Target, the mRNA interferase MqsR from Pseudomonadota: MEKGTPHCKLPVVKALVEAGQVRATASAFSGARDLGIDDLDGMCAVVLALTGADFYKSMTTHADHRVWQDVYRGKTPCGDEVYLKLTVIDGVLIVSFKEL

Starting binder, a nanobody: QVQLQESGGGLVQAGGSLRLSCAASGRTFSRYNMGWFRQAPGKEREFVATINASGGDTYYTDSVKGRFTISRDNAKNTVYLQMNSLKPDDTAVYYCAASDIPNLLGDDEDYYDYWGQGTQVTVSS

In silico complex, binder last:
């Protein structure tokens, strides 16, 4: 399923990130490194710079329609466009972080 | 940390069957959601099937529904893929993958942090 509004409001996501309640998958770390971002703090800076205009879509996994994922088109400090997929499950999980 | 090793691949005629196994080493296999992915030459790796940690929930890509069955034996630290009614289009390297994200059954490879080395399955016409 898909929808055009964030499942978790961006201010809530940012508050969790600022509180340190954030982690990332190995795939997200790998994509971040390809974009010149070496650690979670760098990925979090991209999340904290997001605005509502950066939101792309929200969608469930096909395996579980109760699990929503919010997708943003962000930017690195160098200006590279980032496909950023996150979900809120016991904090923020950065699922995907890769060049758009 | 978990290490995964696939086995059971090989050459089989169309319409045949094959059972893949994935043995896990590590102390917490029963906590992992497990998945099978495959990659044909020149194509991107694609999702095949997933099973949650308890074995109670499964999900399959449409092209294998009714033909493939994922199962697990947590006492043996092993996940299986039973492949029936095989087609030439099923030819690929099959990868076992594990995710330690609780309560999240994903069909996207980005959810899986741990991967085996793959086993070749070749289906002849």
């Amino acid at each position: 399923m898909e929808k055009g509004t964030p499942h978790c409001k961006l201010p809530v996501v940012k508050a969790l990130v600022e509180a340190g309640q954030v982690r990332a998958t190995a795939s997200a770390f790998s994509g971040a490194r390809d974009l010149g971002i070496d650690d979670l703090d760098g990925m979090c800076a991209v999340v904290l710079a997001l605005t509502g205009a950066d939101f792309y879509k929200s969608m469930t996994t096909h395996a579980d329609h109760r699990v929503w994922q919010d997708v943003y088109r962000g930017k690195t400090p160098c200006g590279d466009e980032v496909y950023l997929k996150l979900t809120v499950i016991d904090g923020v999980l950065i699922v995907s972080f890769k060049e758009l | 940390q978990v290490q995964l090793q696939e086995s059971g691949g090989g050459l089989v005629q169309a319409g045949g069957s094959l059972r893949l196994s994935c043995a896990a080493s590590g102390r917490t296999f029963s906590r992992y959601n497990m998945g099978w992915f495959r990659q044909a030459p020149g194509k991107e790796r694609e999702f095949v099937a997933t099973i949650n940690a308890s074995g109670g929930d499964t999900y399959y890509t449409d092209s294998v529904k009714g033909r493939f069955t994922i199962s697990r034996d947590n006492a043996k630290n092993t996940v299986y893929l039973q492949m029936n009614s095989l087609k030439p289009d099923d030819t690929a390297v099959y990868y076992c993958a594990a995710s330690d994200i609780p309560n999240l059954l994903g069909d996207d490879e980005d959810y899986y942090d741990y991967w085996g080395q793959g086993t070749q399955v070749t289906v002849s016409s």

The site on MqsR comprised a set of strands bearing R23, T61, V67, Q69, K85, T87, I89, L93, V95 and S96, a loop containing H62, A63, D64 and R66, and the stretch where T25 led into a helix at A26 and S27. The nanobody engaged it mainly through its third complementarity-determining loop (CDR3), with Y59 contributing from CDR2. Residues are numbered sequentially along each chain, not by an antibody scheme.

All structures and binding effects described here were predicted by computation, and none was measured. Each mutant was made from the best design so far, the incumbent, and compared with it.

## Mutant 1: position 111

The binder carrying Y to K at position 111 was predicted to fall far short of the incumbent in binding. The tyrosine had rested against target T61, Q69 and V95 and hydrogen-bonded to Q69. With lysine, no reliable bound arrangement emerged, perhaps because a positive charge was poorly accommodated on this partly nonpolar surface.

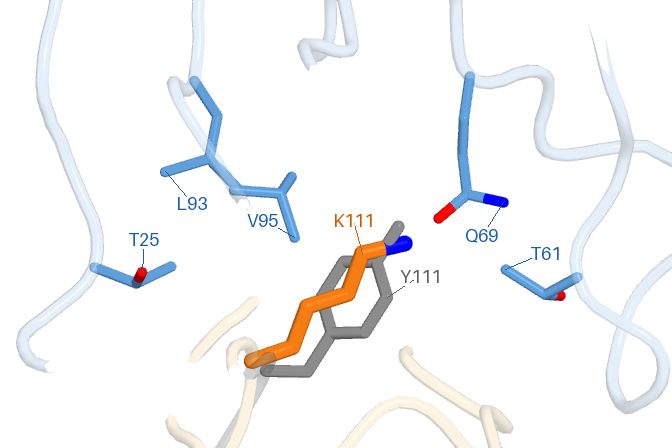
Y to K at position 111, laid onto the incumbent's pose, with the old side chain gray, the new one orange and target residues, including T61, Q69 and V95, blue. The close-ups each come from a single predicted structure, whose polar contacts are dashed; the text counts only contacts that most of the models share.

## Mutant 2: position 108

The sequence containing D to K at position 108 was modelled as binding far more loosely. The aspartate had formed a salt bridge with target K85, and the mutant could not be placed with confidence. Reversing the charge probably turned an attraction into a repulsion.

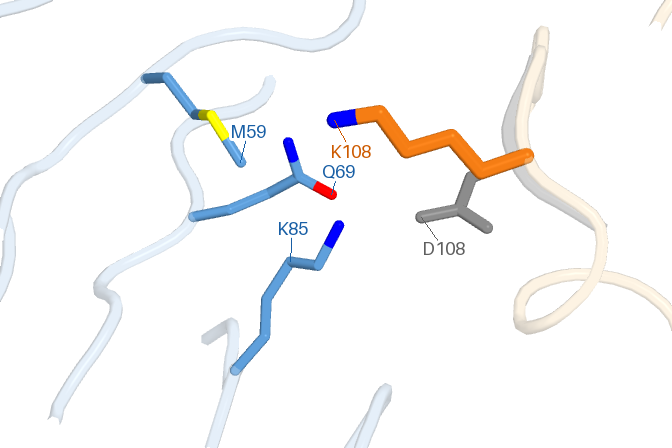
D to K at position 108, laid onto the incumbent's pose beside target M59, Q69 and K85.

## Mutant 3: position 110

Following D to Y at position 110, predicted binding was greatly reduced. The aspartate had lain against target S27 and hydrogen-bonded to both S27 and S96. A bulky phenol would be unlikely to bridge two serines as a compact carboxylate can, although the mutant's position was too uncertain to confirm this.

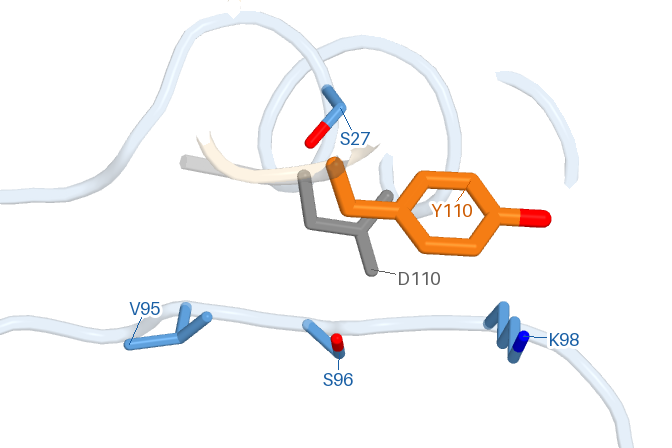
D to Y at position 110, with target S27, V95, S96 and K98.

## Mutant 4: position 111

The binder was changed by Y to T at position 111, with essentially no net effect on computed binding, so the incumbent stayed. Threonine only grazed target V95, giving up the ring's contacts with T61 and Q69. Binder D110 lost its hydrogen bond to target S27 but gained a salt bridge to K98, which may have compensated.

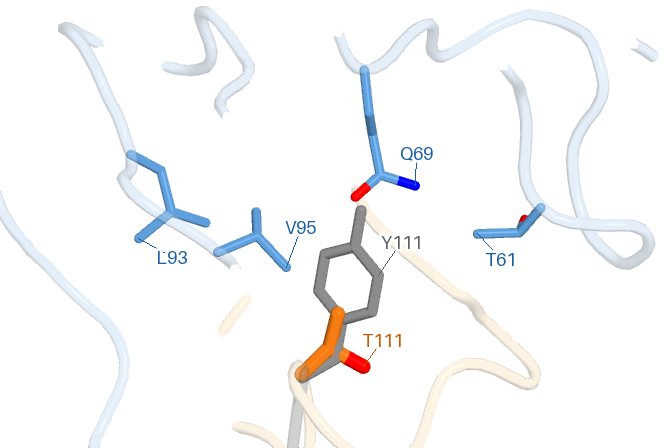
Y to T at position 111, with target T61, Q69, L93 and V95.

## Mutant 5: positions 59 and 110

For the mutant with Y to R at position 59 and D to G at position 110, predicted binding strength shrank sharply, and no dependable complex was found. The tyrosine had leaned on target H62 and A63, while glycine had no side chain to replace the aspartate's bonds to target S27 and S96. Either substitution could have been responsible.

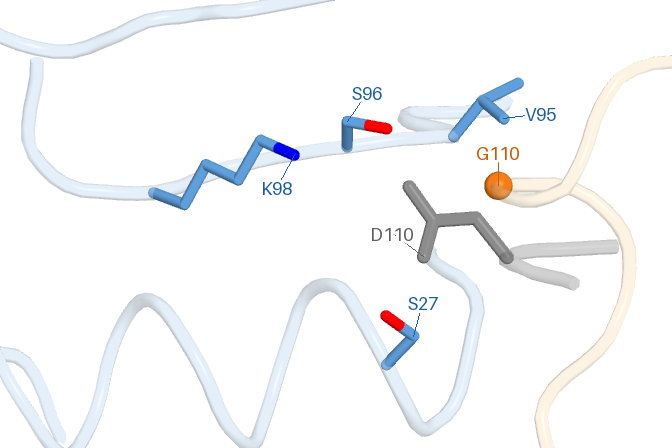
D to G at position 110, with target S27, V95, S96 and K98.

## Mutant 6: positions 104 and 113

Following L to N at position 104 and D to L at position 113, the complex was predicted to be far less stable, and its geometry was unresolved. Binder L104 had covered target V67 and I89, nonpolar partners ill suited to an amide. Binder D113 had hydrogen-bonded to the backbone of target A26, which a leucine side chain cannot do. The two effects could not be separated.

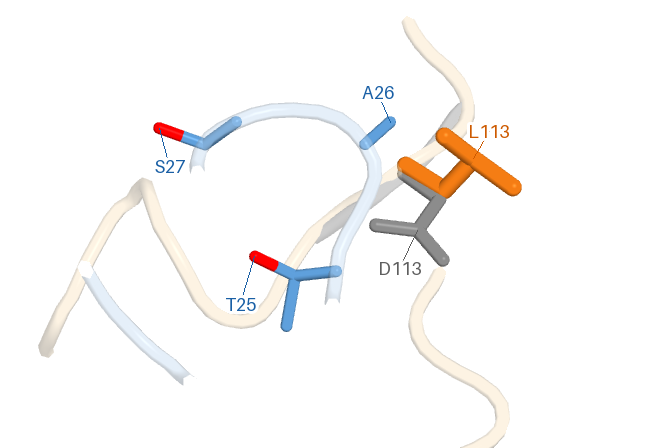
D to L at position 113, laid onto the incumbent's pose near target T25, A26 and S27.

## Mutant 7: position 110

Carrying D to H at position 110, the binder underperformed the incumbent by a wide margin in predicted binding and had no convincing placement. Histidine can form hydrogen bonds, but it is larger than aspartate and usually neutral. As with tyrosine and glycine, the result suggested that target S27 and S96 favored a small, negatively charged acceptor.

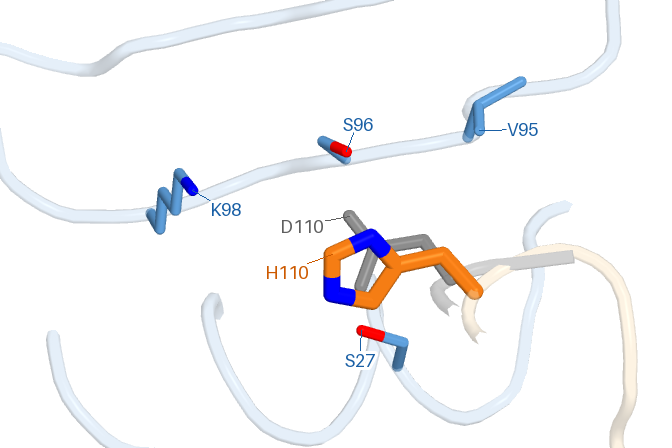
D to H at position 110, with target S27, V95, S96 and K98.

## Mutant 8: positions 105 and 108

The sequence containing L to N at position 105 and D to N at position 108 was expected to bind much more loosely. The leucine had touched target A63, and the aspartate had paired with target K85. Asparagine kept the aspartate's shape without its charge, a plausible cause, but the second substitution and an uncertain bound structure left the matter open.

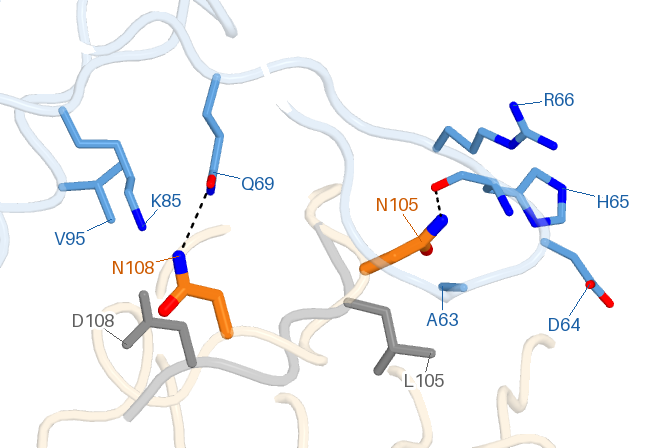
L to N at position 105 and D to N at position 108, with target residues including A63, D64, Q69 and K85.

## Mutant 9: positions 101 and 108

After I to S at position 101 and D to Q at position 108, computed binding was severely reduced, with no trustworthy model of the complex. Serine offered little to replace the isoleucine's nonpolar contact with target L93, and neutral glutamine could not form the salt bridge to target K85. Both losses may have contributed.

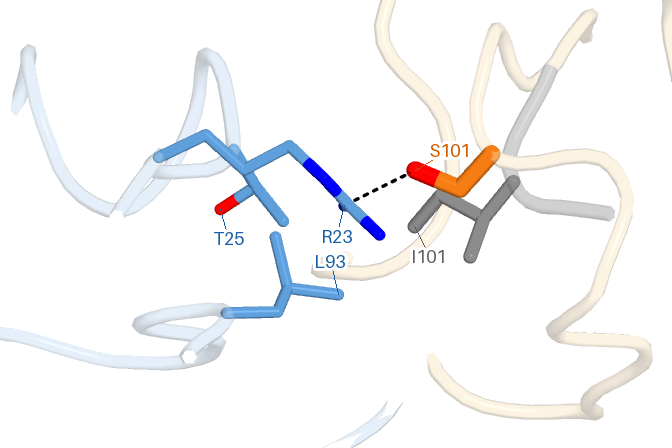
I to S at position 101, with target R23, T25 and L93.

## Mutant 10: position 111

Changing the binder by Y to F at position 111 had no appreciable effect on predicted binding, and the tyrosine was retained. Phenylalanine still lay against target T61, Q69 and V95 but lacked the hydrogen bond to Q69, and binder L105 lost contact with target A63. The hydroxyl therefore appeared dispensable in this design.

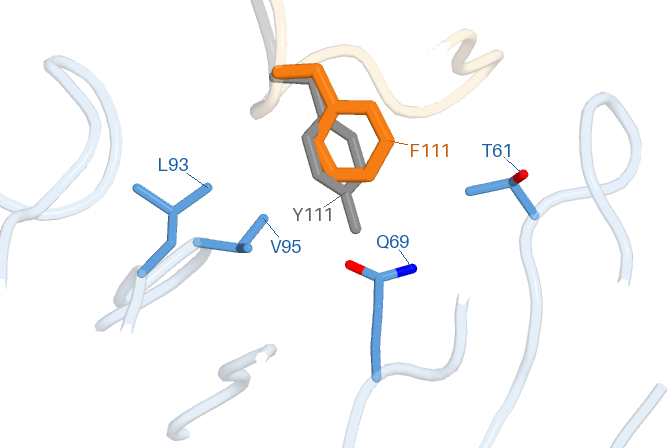
Y to F at position 111, with target T61, Q69, L93 and V95.

## Mutant 11: position 108

For the mutant with D to E at position 108, predicted binding strength grew, and it became the incumbent. Glutamate preserved the salt bridge to target K85. Neighboring binder D107 gained hydrogen bonds to the backbone of target H62 and A63 and settled against A63, while binder L105 lost its contact there. The extra methylene may have let CDR3 shift without breaking the charge pair.

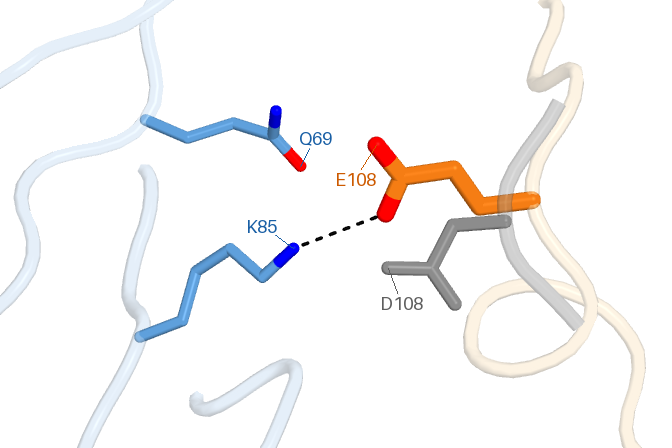
D to E at position 108, with target Q69 and K85.

## Mutant 12: positions 31 and 106

Following R to K at position 31 and G to I at position 106, the modelled complex was more stable, and both substitutions were carried forward. Their own contacts did not explain why: before and after, position 31 in CDR1 made no persistent contact and position 106 only brushed target A63. Elsewhere, binder I101 reached target I89, binder D110 gained a backbone hydrogen bond to target T25, and binder Y111 drew away from target T61, suggesting a small rearrangement of CDR3.

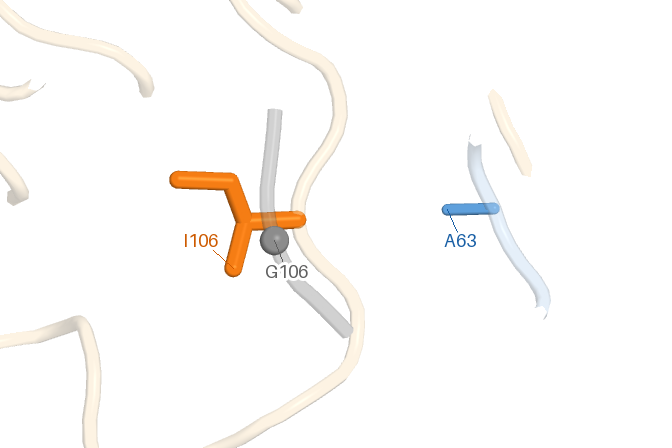
G to I at position 106, with target A63.

## Mutant 13: position 113

The binder carrying D to Y at position 113 lagged far behind the incumbent in predicted binding. The aspartate had touched target A26 and hydrogen-bonded to its backbone. Tyrosine instead bonded to target R23 and lay against R23 and T25, while binder Y111 gained contact with target T87. The new contacts apparently did not replace the old, perhaps because exposed backbone amides at the start of a helix particularly suit a carboxylate.

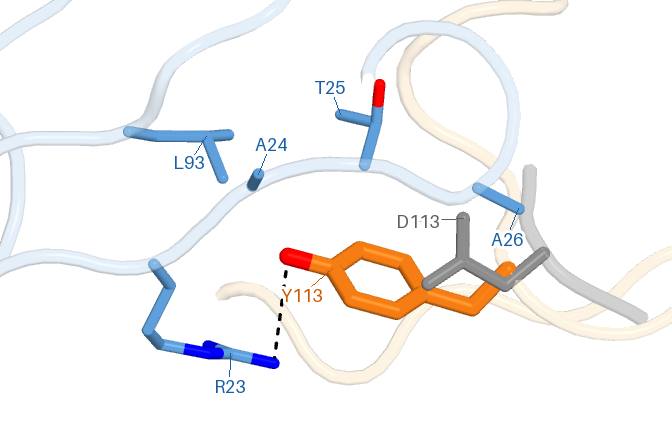
D to Y at position 113, with target residues including R23, T25 and A26.

## Mutant 14: position 111

The sequence containing Y to S at position 111 was computed to bind far more loosely, in no well-defined orientation. In the incumbent, the tyrosine had hydrogen-bonded to target Q69 and covered Q69, L93 and V95. Lost bulk alone was an incomplete explanation, since threonine had been tolerated, albeit in the starting design.

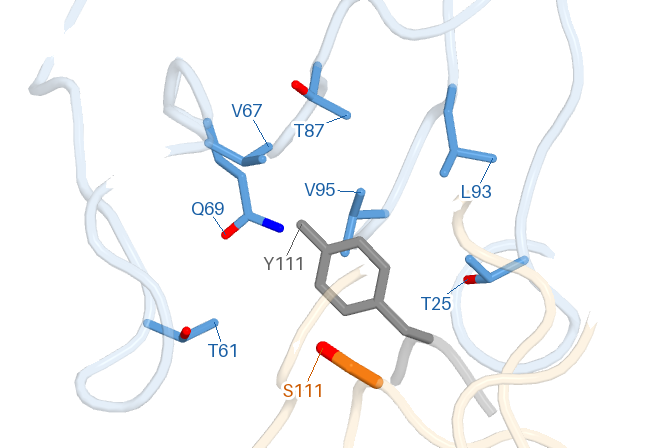
Y to S at position 111, with target residues including Q69, L93 and V95.

## Mutant 15: position 111

Following Y to L at position 111, predicted binding was much reduced. Of the tyrosine's target partners, leucine kept only V95, and binder D110 lost its hydrogen bonds to target T25 and S27. Unlike the threonine mutant, this one gained no salt bridge, only a contact between binder L104 and target D64. Position 111 may thus have mattered partly through its effect on its neighbor.

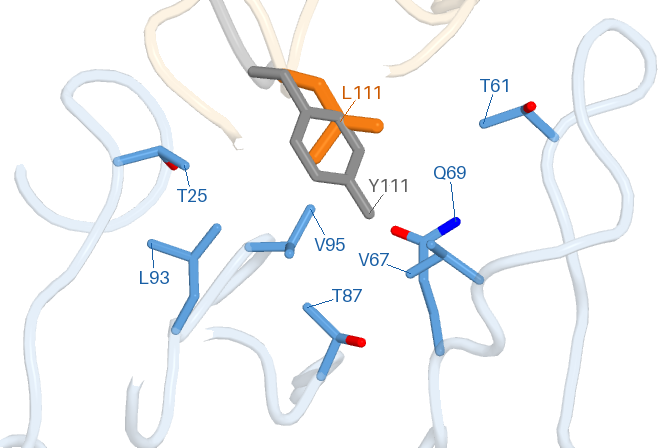
Y to L at position 111, with target residues including T25, Q69, L93 and V95.

## Mutant 16: position 57

The binder was changed by D to E at position 57. What followed was an enhancement of predicted binding, making this mutant the incumbent. The aspartate, in CDR2, had made no lasting contact, whereas glutamate formed a salt bridge with target R66. With the charge unchanged, longer reach was the likely cause.

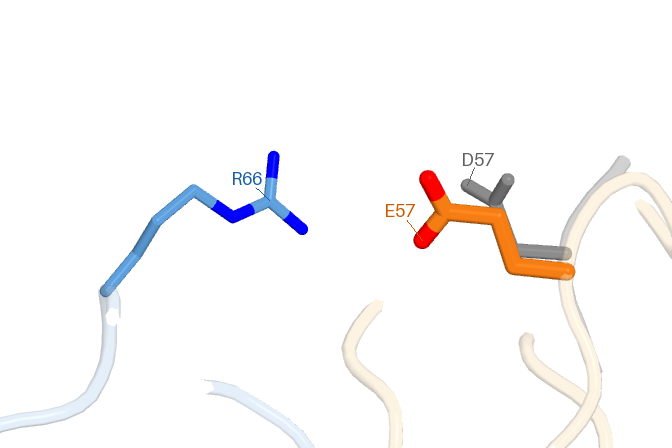
D to E at position 57, with target R66.

## Mutant 17: positions 59 and 104

For the mutant with Y to H at position 59 and L to Y at position 104, predicted binding strength persisted at about the same level, and neither substitution was kept. Histidine retained contact with target A63 but not H62. Where leucine had by then touched only target V67, tyrosine also reached D64, R66 and I89.

Binder D100 gained a salt bridge to target R23, and binder L105 a backbone hydrogen bond to target D64. However, binder E57 came close to the like charge of D64, and binder D107 lost its bond to the backbone of target H62. Gains and losses may have cancelled.

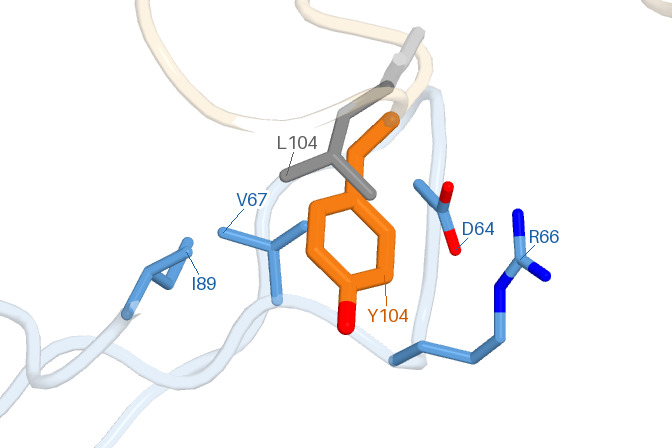
L to Y at position 104, with target D64, R66, V67 and I89.

## The resulting design

The best design overall was mutant 16: QVQLQESGGGLVQAGGSLRLSCAASGRTFSKYNMGWFRQAPGKEREFVATINASGGETYYTDSVKGRFTISRDNAKNTVYLQMNSLKPDDTAVYYCAASDIPNLLIDEEDYYDYWGQGTQVTVSS

It carried R to K at position 31, D to E at position 57, G to I at position 106 and D to E at position 108. It was predicted to bind far better than the starting nanobody, through a confidently modelled interface.

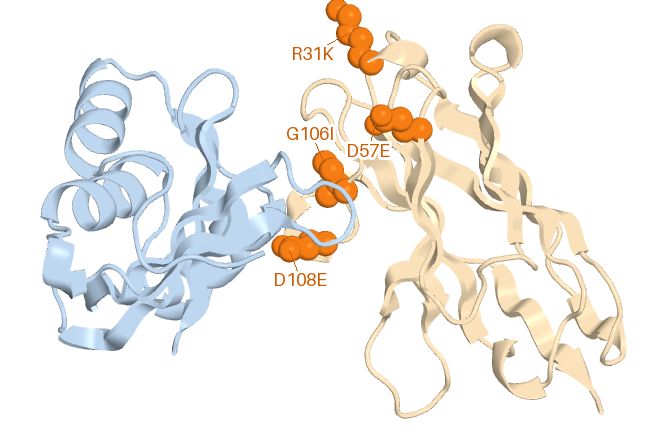
The whole final complex, with the target pale blue, the binder pale orange and side chains that differ from the start as orange spheres.

The predictions favored acidic binder side chains of suitable length: glutamate at 108 for target K85, glutamate at 57 for target R66, aspartate at 110 for target S27 and S96, and aspartate at 113 for the backbone of target A26. Binder D107, which was never varied, held the backbone of target H62 and A63.

Packing completed the interface, with binder I101 on target I89 and L93, binder L104 on target V67, and binder Y59 and L105 on the target loop around A63. These positions were changed only alongside others, so their individual needs remained uncertain. At binder position 111, facing target Q69, L93 and V95, tyrosine served well, and phenylalanine and threonine roughly matched it in the starting design.

The predictions disfavored lysine, serine and leucine at 111, and every mutant that gave up the negative charge at 108, 110 or 113, even one that formed new contacts in exchange. The clearest predicted gains came from keeping an acid's charge and extending its reach toward a basic residue on the target.